# Side-chain replacements in an antibody Fv against TEN1

The target is TEN1 from Paramuricea clavata, a subunit of the CST complex, which helps maintain telomeres. Its site spans a helical stretch and neighbouring strands, mixing exposed hydrophobic side chains with polar and charged ones.

Target sequence: MASKEESEKTADVKYCQILSINEINSACLLYEDRAIRTWGKVISHDIHTQQAIVMDDAGEKLSVNTANIEPYGFTLGLYYNLIGDMVKSEKSIMTLQVRTVTCIDELDIDLFVKALELRRKFLNEKVT

Starting Fv: VH: QVQLVQSGAEVKKPGSSVKVSCKASGGSSSLSAASWVRQAPGQGLEWMGGINAYFDDVNYAQKFQGRVTITADESSAYMELSSLRSEDTAVYYCATGAYSYNPRLFDYWGQGTLVTVSS VL: DIQMTQSPSTLSASVGDRVTITCRASQNIYSILAWYQQKPGKAPNLLIYKADALLTGVPSRFSGSGSGTEFTLTISSLQPDDLATYYCQQAYSYLTFGQGTKVEVK

Predicted starting complex, target first:
């Protein structure tokens, strides 16, 4: 029996959450072991430690484990879309263990945020 | 699980400085992020600033910019307030979050430190 | 500078009453809002974060709602243990607390 754990992971992928870094950091207790899609500016990347730091426009930072995508050529200062799982790392630091990254155009971020707001409104109307 | 223990009450004269400490223990004894919040007698809560040592970030509320200094080491955070006035009489709290790097959501609080500025 | 305005400032209610406290932000803070309870002589306790998520161990009679600029904390049936001052707090840009709402028993 695979089990409960496999079943729960499949259900969680079905409900992958799209969250800003600010939203993740304001409620990170909710997101341990959850599949998350977020976005932000990559401000550091260390290939040897397999770590990156991503920052939103408000200055909120997210630790990113890049082991699954290395070697990867981040351009510092550019925006990326990141998909992965939130995990608790050493010293209880919540880290996005990333599976997929995509460089995104800064101008497309405004459109993406508006689309996300509409998606959230549409889903709420369907659930009522 | 995480416990925050603050230094004891202080009585200070106007124009002086005070340094309040906050030490984490229990659970993980690491304190990589902390905020300082004060409360004057009979008044509400006021955020002063916070530090995230993991990212090397320090932020201060504009009201306290230039008078407050917040630092941290692995298990402790410190807040120093200079040029004290009588209106700085308050209980000073340190606070942190469950995952220690989130200084903006406070599910762990110290016991508070009363600082009295006599004038 | 995001201003957080709570109403009412003081609320008198009977045990068993439904109590509602509102908090308004001066600009959009999405859902990045928390509610705290503070009893006299004690540090605040976190009740709700992300506008509507209950912290583990908080009684289910507490609930939160809202997004954007308007938020509500509700106590469905007031208990004597709920006599306290309640604060909202935004964390979208820096940190700002509301001025507090003191809940008293009639």
């Amino acid at each position: 029996m695979a089990s409960k754990e496999e079943s729960e992971k499949t259900a969680d992928v079905k409900y992958c959450q799209i969250l800003s870094i600010n939203e993740i950091n304001s409620a990170c207790l909710l997101y341990e072991d959850r599949a998350i899609r977020t976005w932000g500016k990559v401000i550091s990347h260390d290939i040897h430690t397999q770590q990156a730091i991503v920052m939103d426009d408000a200055g909120e930072k997210l630790s990113v484990n890049t082991a699954n995508i290395e070697p990867y050529g981040f351009t510092l200062g550019l925006y990326y879309n990141l998909i992965g799982d939130m995990v608790k790392s050493e010293k209880s630091i919540m880290t996005l263990q990333v599976r997929t990254v995509t460089c995104i155009d800064e101008l497309d971020i405004d459109l993406f945020v508006k689309a996300l707001e509409l998606r959230r409104k549409f889903l709420n109307e369907k659930v009522t | 699980q995480v416990q925050l223990v603050q230094s004891g009450a202080e009585v200070k004269k106007p124009g002086s400085s005070v340094k309040v400490s906050c030490k984490a223990s229990g659970g993980s004894s690491s304190l990589s992020a902390a905020s300082w919040v004060r409360q004057a007698p009979g008044q509400g809560l006021e955020w002063m600033g916070g530090i995230n040592a993991y990212f090397d970030d320090v932020n201060y509320a504009q009201k306290f910019q230039g008078r407050v200094t917040i630092t941290a080491d692995e298990s402790s955070a410190y807040m120093e307030l200079s040029s004290l006035r009588s209106e700085d009489t308050a209980v000073y709290y340190c606070a942190t979050g469950a995952y220690s790097y989130n200084p903006r959501l406070f599910d762990y609080w110290g016991q508070g430190t009363l600082v009295t500025v006599s004038s | 500078d995001i201003q957080m305005t709570q109403s009412p400032s003081t609320l008198s209610a009977s045990v068993g009453d439904r109590v509602t406290i509102t908090c308004r932000a001066s600009q959009n803070i999405y859902s990045i809002l928390a509610w705290y309870q503070q009893k006299p002589g004690k540090a605040p306790n976190l009740l709700i974060y992300k506008a509507d998520a209950l912290l583990t161990g908080v009684p289910s009679r507490f609930s939160g709602s809202g997004s954007g600029t308007e938020f509500t904390l509700t106590i469905s049936s007031l208990q004597p243990d709920d006599l306290a001052t309640y604060y909202c707090q935004q964390a979208y840009s820096y940190l700002t607390f509301g001025q507090g709402t003191k809940v008293e028993v009639k």

Numbering is sequential along each chain. Initially, heavy CDR-H2 lies against the strands around target Lys61 and Ile93, the light chain covers the helical stretch from target Asn22 to Tyr31, and CDR-H3 reaches both. All structures and binding effects here are computed, and none has been tested experimentally. Each variant is made from, and compared with, the best design so far, the incumbent.

## Heavy R104Y

Heavy Arg104, in CDR-H3, lies against target Glu60 and forms a salt bridge with it. Predicted binding by the R104Y variant trails the incumbent's by a wide margin. The variant cannot be placed reliably on the target, so its contacts are unknown, but losing the charge that pairs with Glu60 is a likely cause.

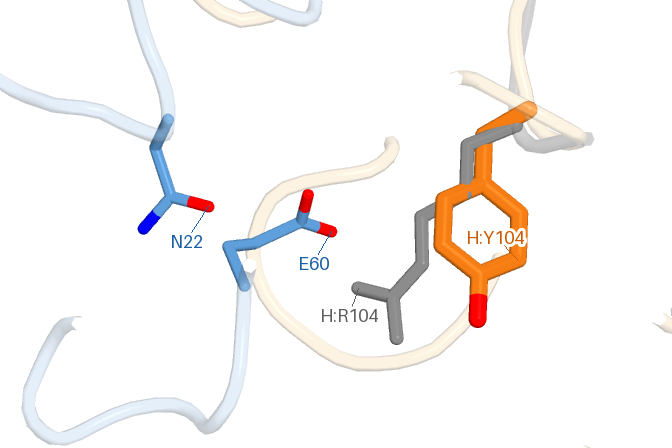
Heavy R104Y beside target Asn22 and Glu60, with the old side chain gray, the new one orange and target residues blue. Here and below, any dashes link polar atoms that lie close in one sampled model; only those that persist from model to model count as bonds in the text.

## Light Y30F

Light Tyr30, in CDR-L1, grazes target Glu23 and Glu117. What Y30F produces in the model is essentially unaltered binding. Without the hydroxyl, the ring keeps no steady contact, while heavy Arg104 gains one with target Ser26. The hydroxyl seems to matter little at this stage, and tyrosine stays.

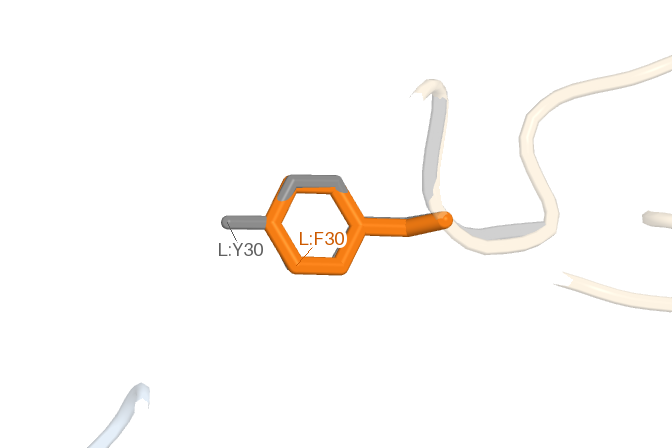
Light Y30F, with the old binder laid onto the new pose and no target residue near enough to draw.

## Light A53S

Light Ala53, in CDR-L2, rests against target Leu30. When A53S is introduced, the modelled complex is about as tight as before. Serine only brushes Leu30, and a hydroxyl presumably has little to offer that hydrocarbon surface. Alanine remains.

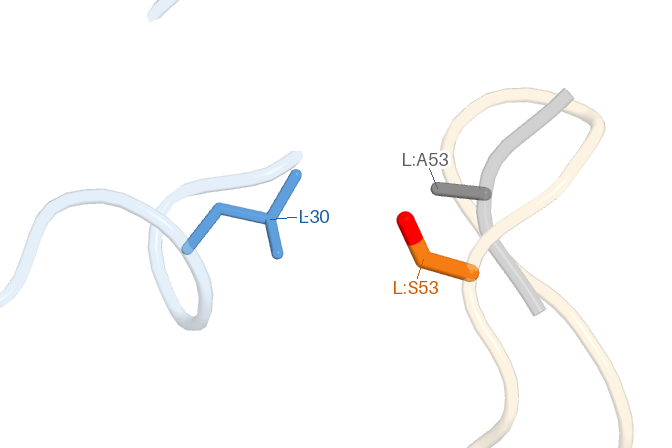
Light A53S next to target Leu30.

## Heavy D57Y

Heavy Asp57, in CDR-H2, sits against target Lys61 in a salt bridge. What D57Y does is sharply reduce predicted binding. No dependable binding geometry emerges. Tyrosine removes the complementary charge and adds bulk, and either could be responsible.

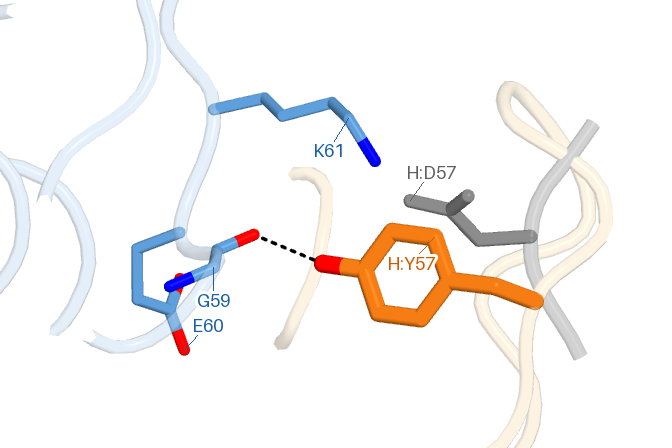
Heavy D57Y with target Gly59, Glu60 and Lys61.

## Heavy N102S

Heavy Asn102, in CDR-H3, hydrogen-bonds to the backbone of target Asn25. Between the incumbent and the N102S variant, the better predicted binder is the variant, which becomes the incumbent. Serine gives up that bond and only skims target Asn25 and Glu60, so the contacts don't explain the gain. Perhaps a smaller side chain lets the loop settle more comfortably.

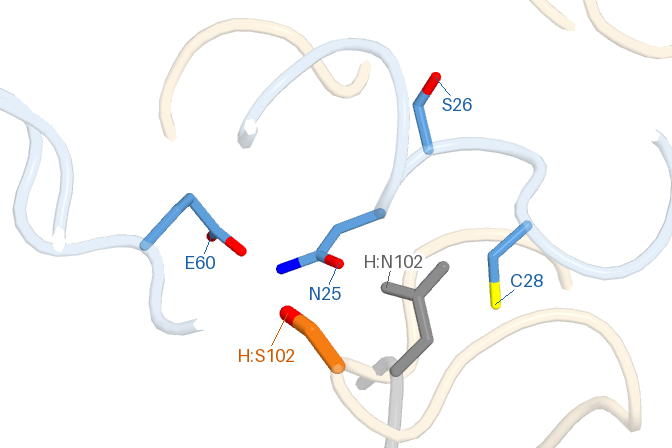
Heavy N102S among target Asn25, Ser26, Cys28 and Glu60.

## Heavy S32Y

Heavy Ser32, in CDR-H1, just reaches target Ile93. Computed binding by the S32Y variant resembles the incumbent's, so serine stays. The ring does lie against target Lys91 and Ile93, and heavy Phe55 picks up target Leu62. The added surface may only repay the cost of ordering a large side chain.

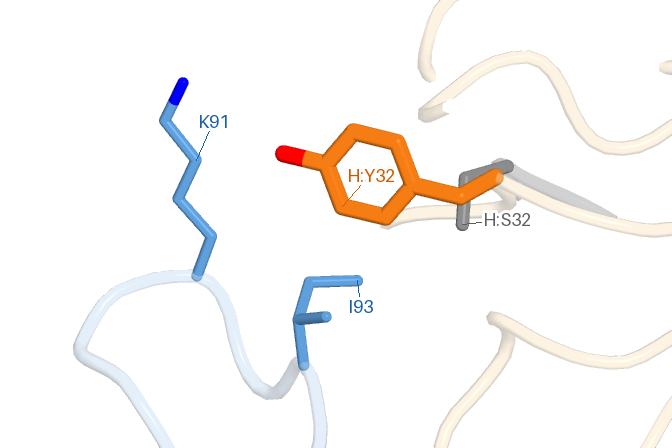
Heavy S32Y beside target Lys91 and Ile93.

## Heavy L105K

Heavy Leu105, in CDR-H3, leans on target Ser26. L105K produces much weaker predicted binding. The variant has no trustworthy placement on the target. My inference is that lysine's charge is poorly accommodated at the base of the loop, where a hydrophobic residue may support its shape.

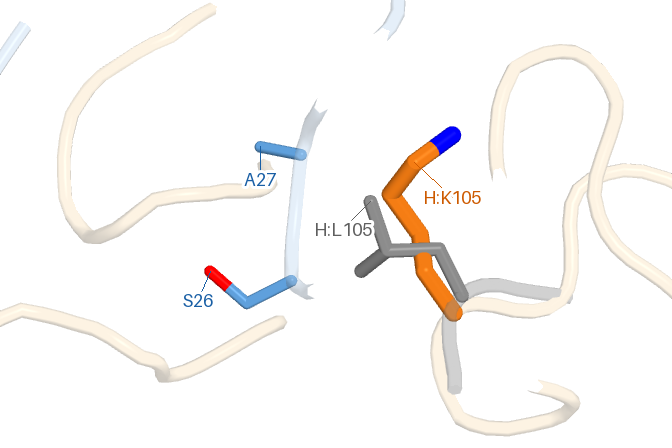
Heavy L105K, laid onto the earlier design's pose, with target Ser26 and Ala27.

## Heavy Y101N

In the incumbent, heavy Tyr101 of CDR-H3 lies across target Ile93 and Met94 and hydrogen-bonds to the backbone of target Ser63. With Y101N, the modelled complex is far tighter, and the replacement is carried forward.

Asparagine hydrogen-bonds to target Asn25 and the Met94 backbone, fitting against Asn25, Cys28 and Met94. Next door, heavy Ser100 gains a main-chain hydrogen bond with the target Ser92 backbone. The short amide, both donor and acceptor, appears to link helix and strand while letting the loop approach more closely than the ring allows.

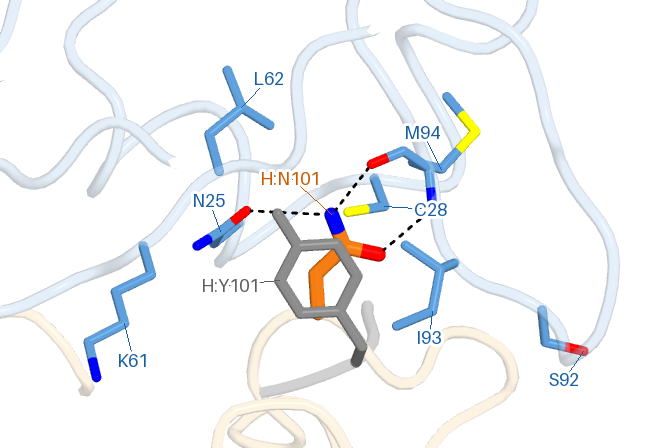
Heavy Y101N with target residues including Asn25, Cys28, Ser92, Ile93 and Met94.

## Heavy Y54L

Heavy Tyr54, in CDR-H2, rests on target Ile93. The effect of Y54L is to reduce predicted binding. Leucine still meets Ile93, but heavy Tyr99 loses its hydrogen bond to target Glu32 and its contact with Met94, and heavy Ser100 loses its backbone bond to target Ser92. The ring may therefore help seat neighbouring CDR-H3.

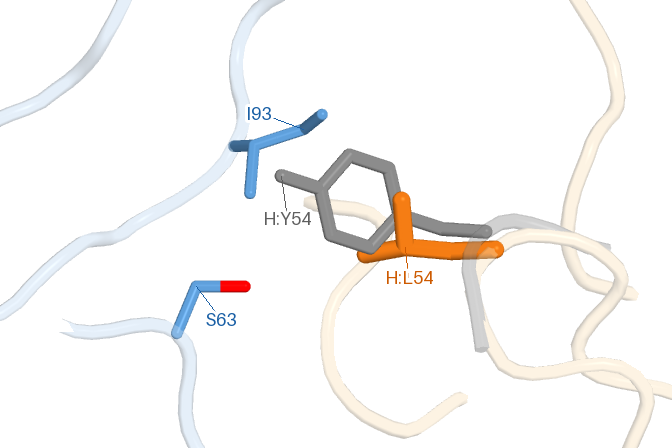
Heavy Y54L near target Ser63 and Ile93.

## Heavy L105M

Heavy Leu105 now makes only glancing contact with target Ser26 and Leu29. Of the incumbent and the L105M variant, neither is predicted to bind better, so leucine stays. Methionine settles against Ser26. Taken with lysine, this suggests that the position tolerates a change of shape if it remains hydrophobic.

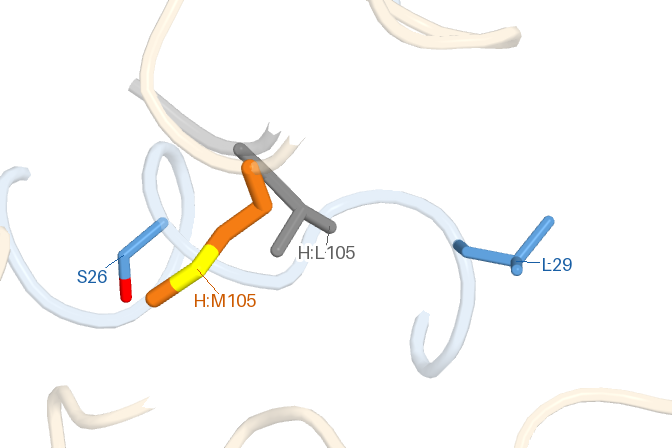
Heavy L105M with target Ser26 and Leu29.

## Heavy S102T

Heavy Ser102 now sits against target Asn25 and hydrogen-bonds to Glu60. Modelled binding by the S102T variant falls short of the incumbent's. Threonine keeps the hydrogen bond but loses the Asn25 contact, while light Tyr30 and Ile32 lose their packing against target Glu117 and Glu23, respectively. Like asparagine, threonine is probably too large for this spot.

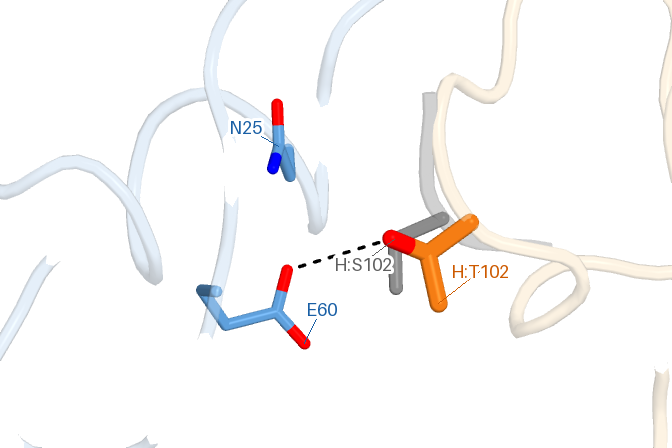
Heavy S102T beside target Asn25 and Glu60.

## Light D52S

Light Asp52, in CDR-L2, has no consistent partner on the target. D52S yields much the same predicted binding and is not kept. Serine finds no partner either, although light Lys50 gains a hydrogen bond to target Tyr31. The position seems too peripheral for its charge to count.

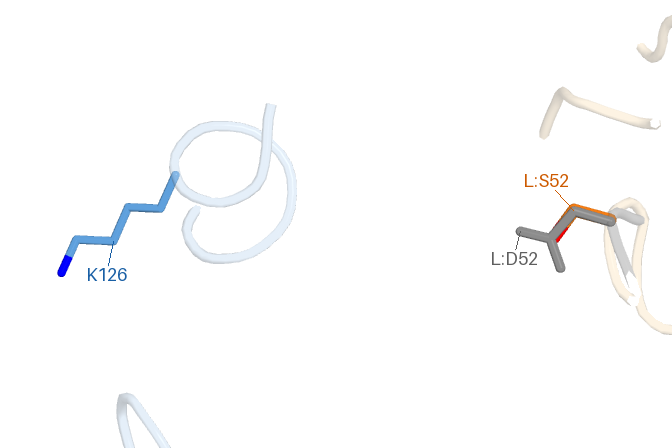
Light D52S with target Lys126.

## Heavy R104G

Besides pairing with target Glu60, heavy Arg104 now hydrogen-bonds to the side chain and backbone of target Asn22. When R104G is introduced, the computed complex is far weaker. Glycine holds no lasting contact, light Tyr30 slips from target Glu117, and light Ile32 from target Asn22 and Glu23. The long cationic side chain apparently helps seat the light chain too, though glycine's flexibility could add to the loss.

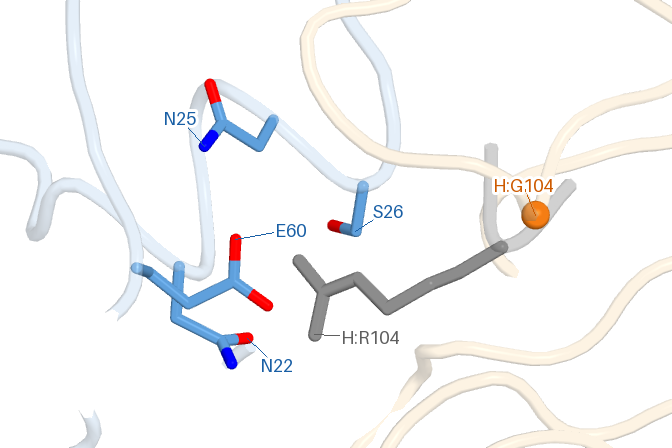
Heavy R104G among target Asn22, Asn25, Ser26 and Glu60.

## Light A91L

Light Ala91, in CDR-L3, makes faint contact with target Asn22. What A91L does is boost predicted binding, and this variant takes over as incumbent. Leucine reaches target Ser26, which light Ile32 relinquishes. Since one contact replaces another, the benefit plausibly comes from filling the space against the helix more snugly.

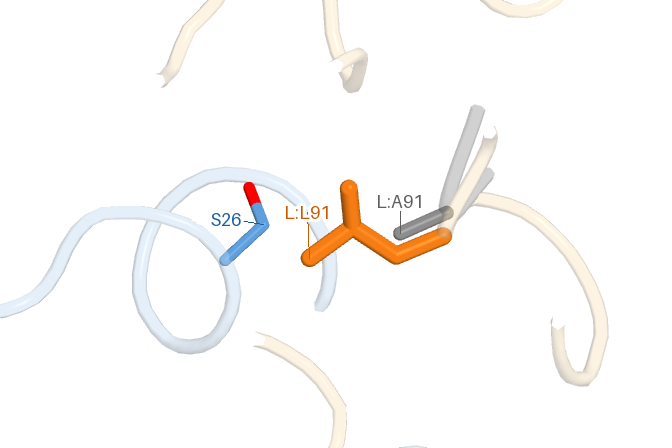
Light A91L next to target Ser26.

## Heavy R104K

Heavy Arg104 still hydrogen-bonds to target Asn22 and lies against Glu60 in a salt bridge. Between the incumbent and the R104K variant, the prediction favors neither, and arginine stays. Lysine preserves both polar interactions and lies along target Asn25 and Ser26. Set beside tyrosine and glycine, this points to a positive charge on a long side chain as the requirement.

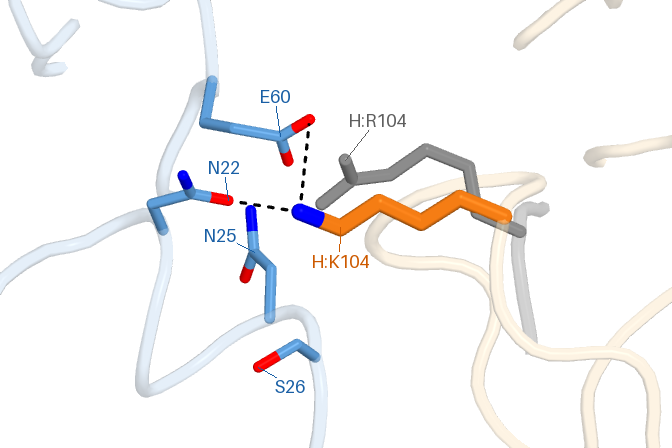
Heavy R104K with target Asn22, Asn25, Ser26 and Glu60.

## Heavy S100E

Heavy Ser100, in CDR-H3, hydrogen-bonds to the target Lys91 backbone and pairs main chain to main chain with Ser92. Predicted binding by the S100E variant trails the incumbent's. Glutamate keeps the pairing and meets target Ile93, but drops the Lys91 bond. Heavy Asn101 loses its hold on target Asn25 and Cys28, although heavy Ser102 gains a bond to the Asn25 backbone. The longer, charged side chain probably shifts the loop.

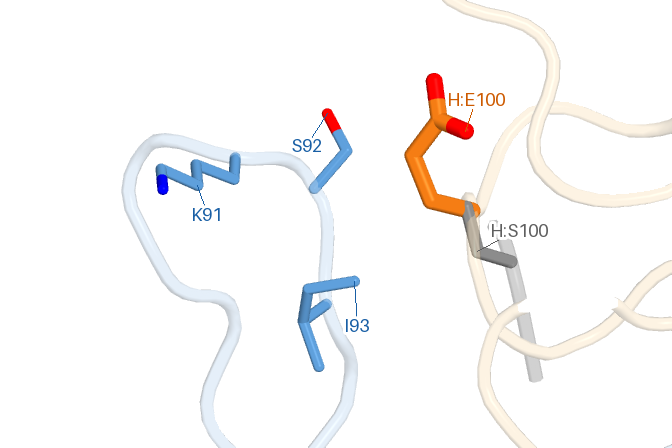
Heavy S100E beside target Lys91, Ser92 and Ile93.

## The design with heavy N102S, heavy Y101N and light A91L

The best design carries these three replacements. It is predicted to bind far better than the starting Fv, and its interface is modelled with confidence.

Final Fv: VH: QVQLVQSGAEVKKPGSSVKVSCKASGGSSSLSAASWVRQAPGQGLEWMGGINAYFDDVNYAQKFQGRVTITADESSAYMELSSLRSEDTAVYYCATGAYSNSPRLFDYWGQGTLVTVSS VL: DIQMTQSPSTLSASVGDRVTITCRASQNIYSILAWYQQKPGKAPNLLIYKADALLTGVPSRFSGSGSGTEFTLTISSLQPDDLATYYCQQLYSYLTFGQGTKVEVK

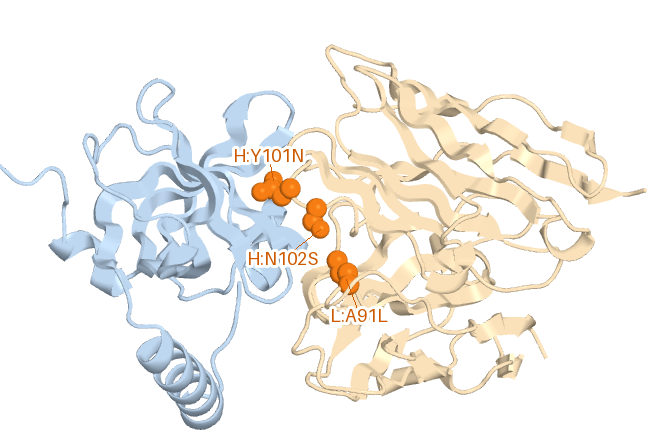
The whole final complex, with the target pale blue, the binder pale orange and side chains that differ from the start as orange spheres.

## What TEN1 wants from a binder

The predictions favor a CDR-H3 with a compact, polar tip: heavy Ser100 against the backbone of target Lys91 and Ser92, heavy Asn101 linking target Asn25 and Met94, and heavy Ser102 bonding to target Glu60. They also favor complementary charges, with arginine or lysine at heavy 104 facing target Glu60 and aspartate at heavy 57 facing target Lys61.

Around this polar centre, they prefer tyrosine to leucine at heavy 54, leucine or methionine at heavy 105, and leucine to alanine at light 91. Heavy Phe55, heavy Tyr99 and light Tyr49 cover hydrophobic target surface, though no variant tests them.

The models argue against removing either salt bridge, putting lysine at heavy 105, or enlarging the side chains at heavy 100 to 102. The replacements tried at heavy 32 and light 30, 52 and 53 change little, and extra contact alone does not ensure tighter predicted binding.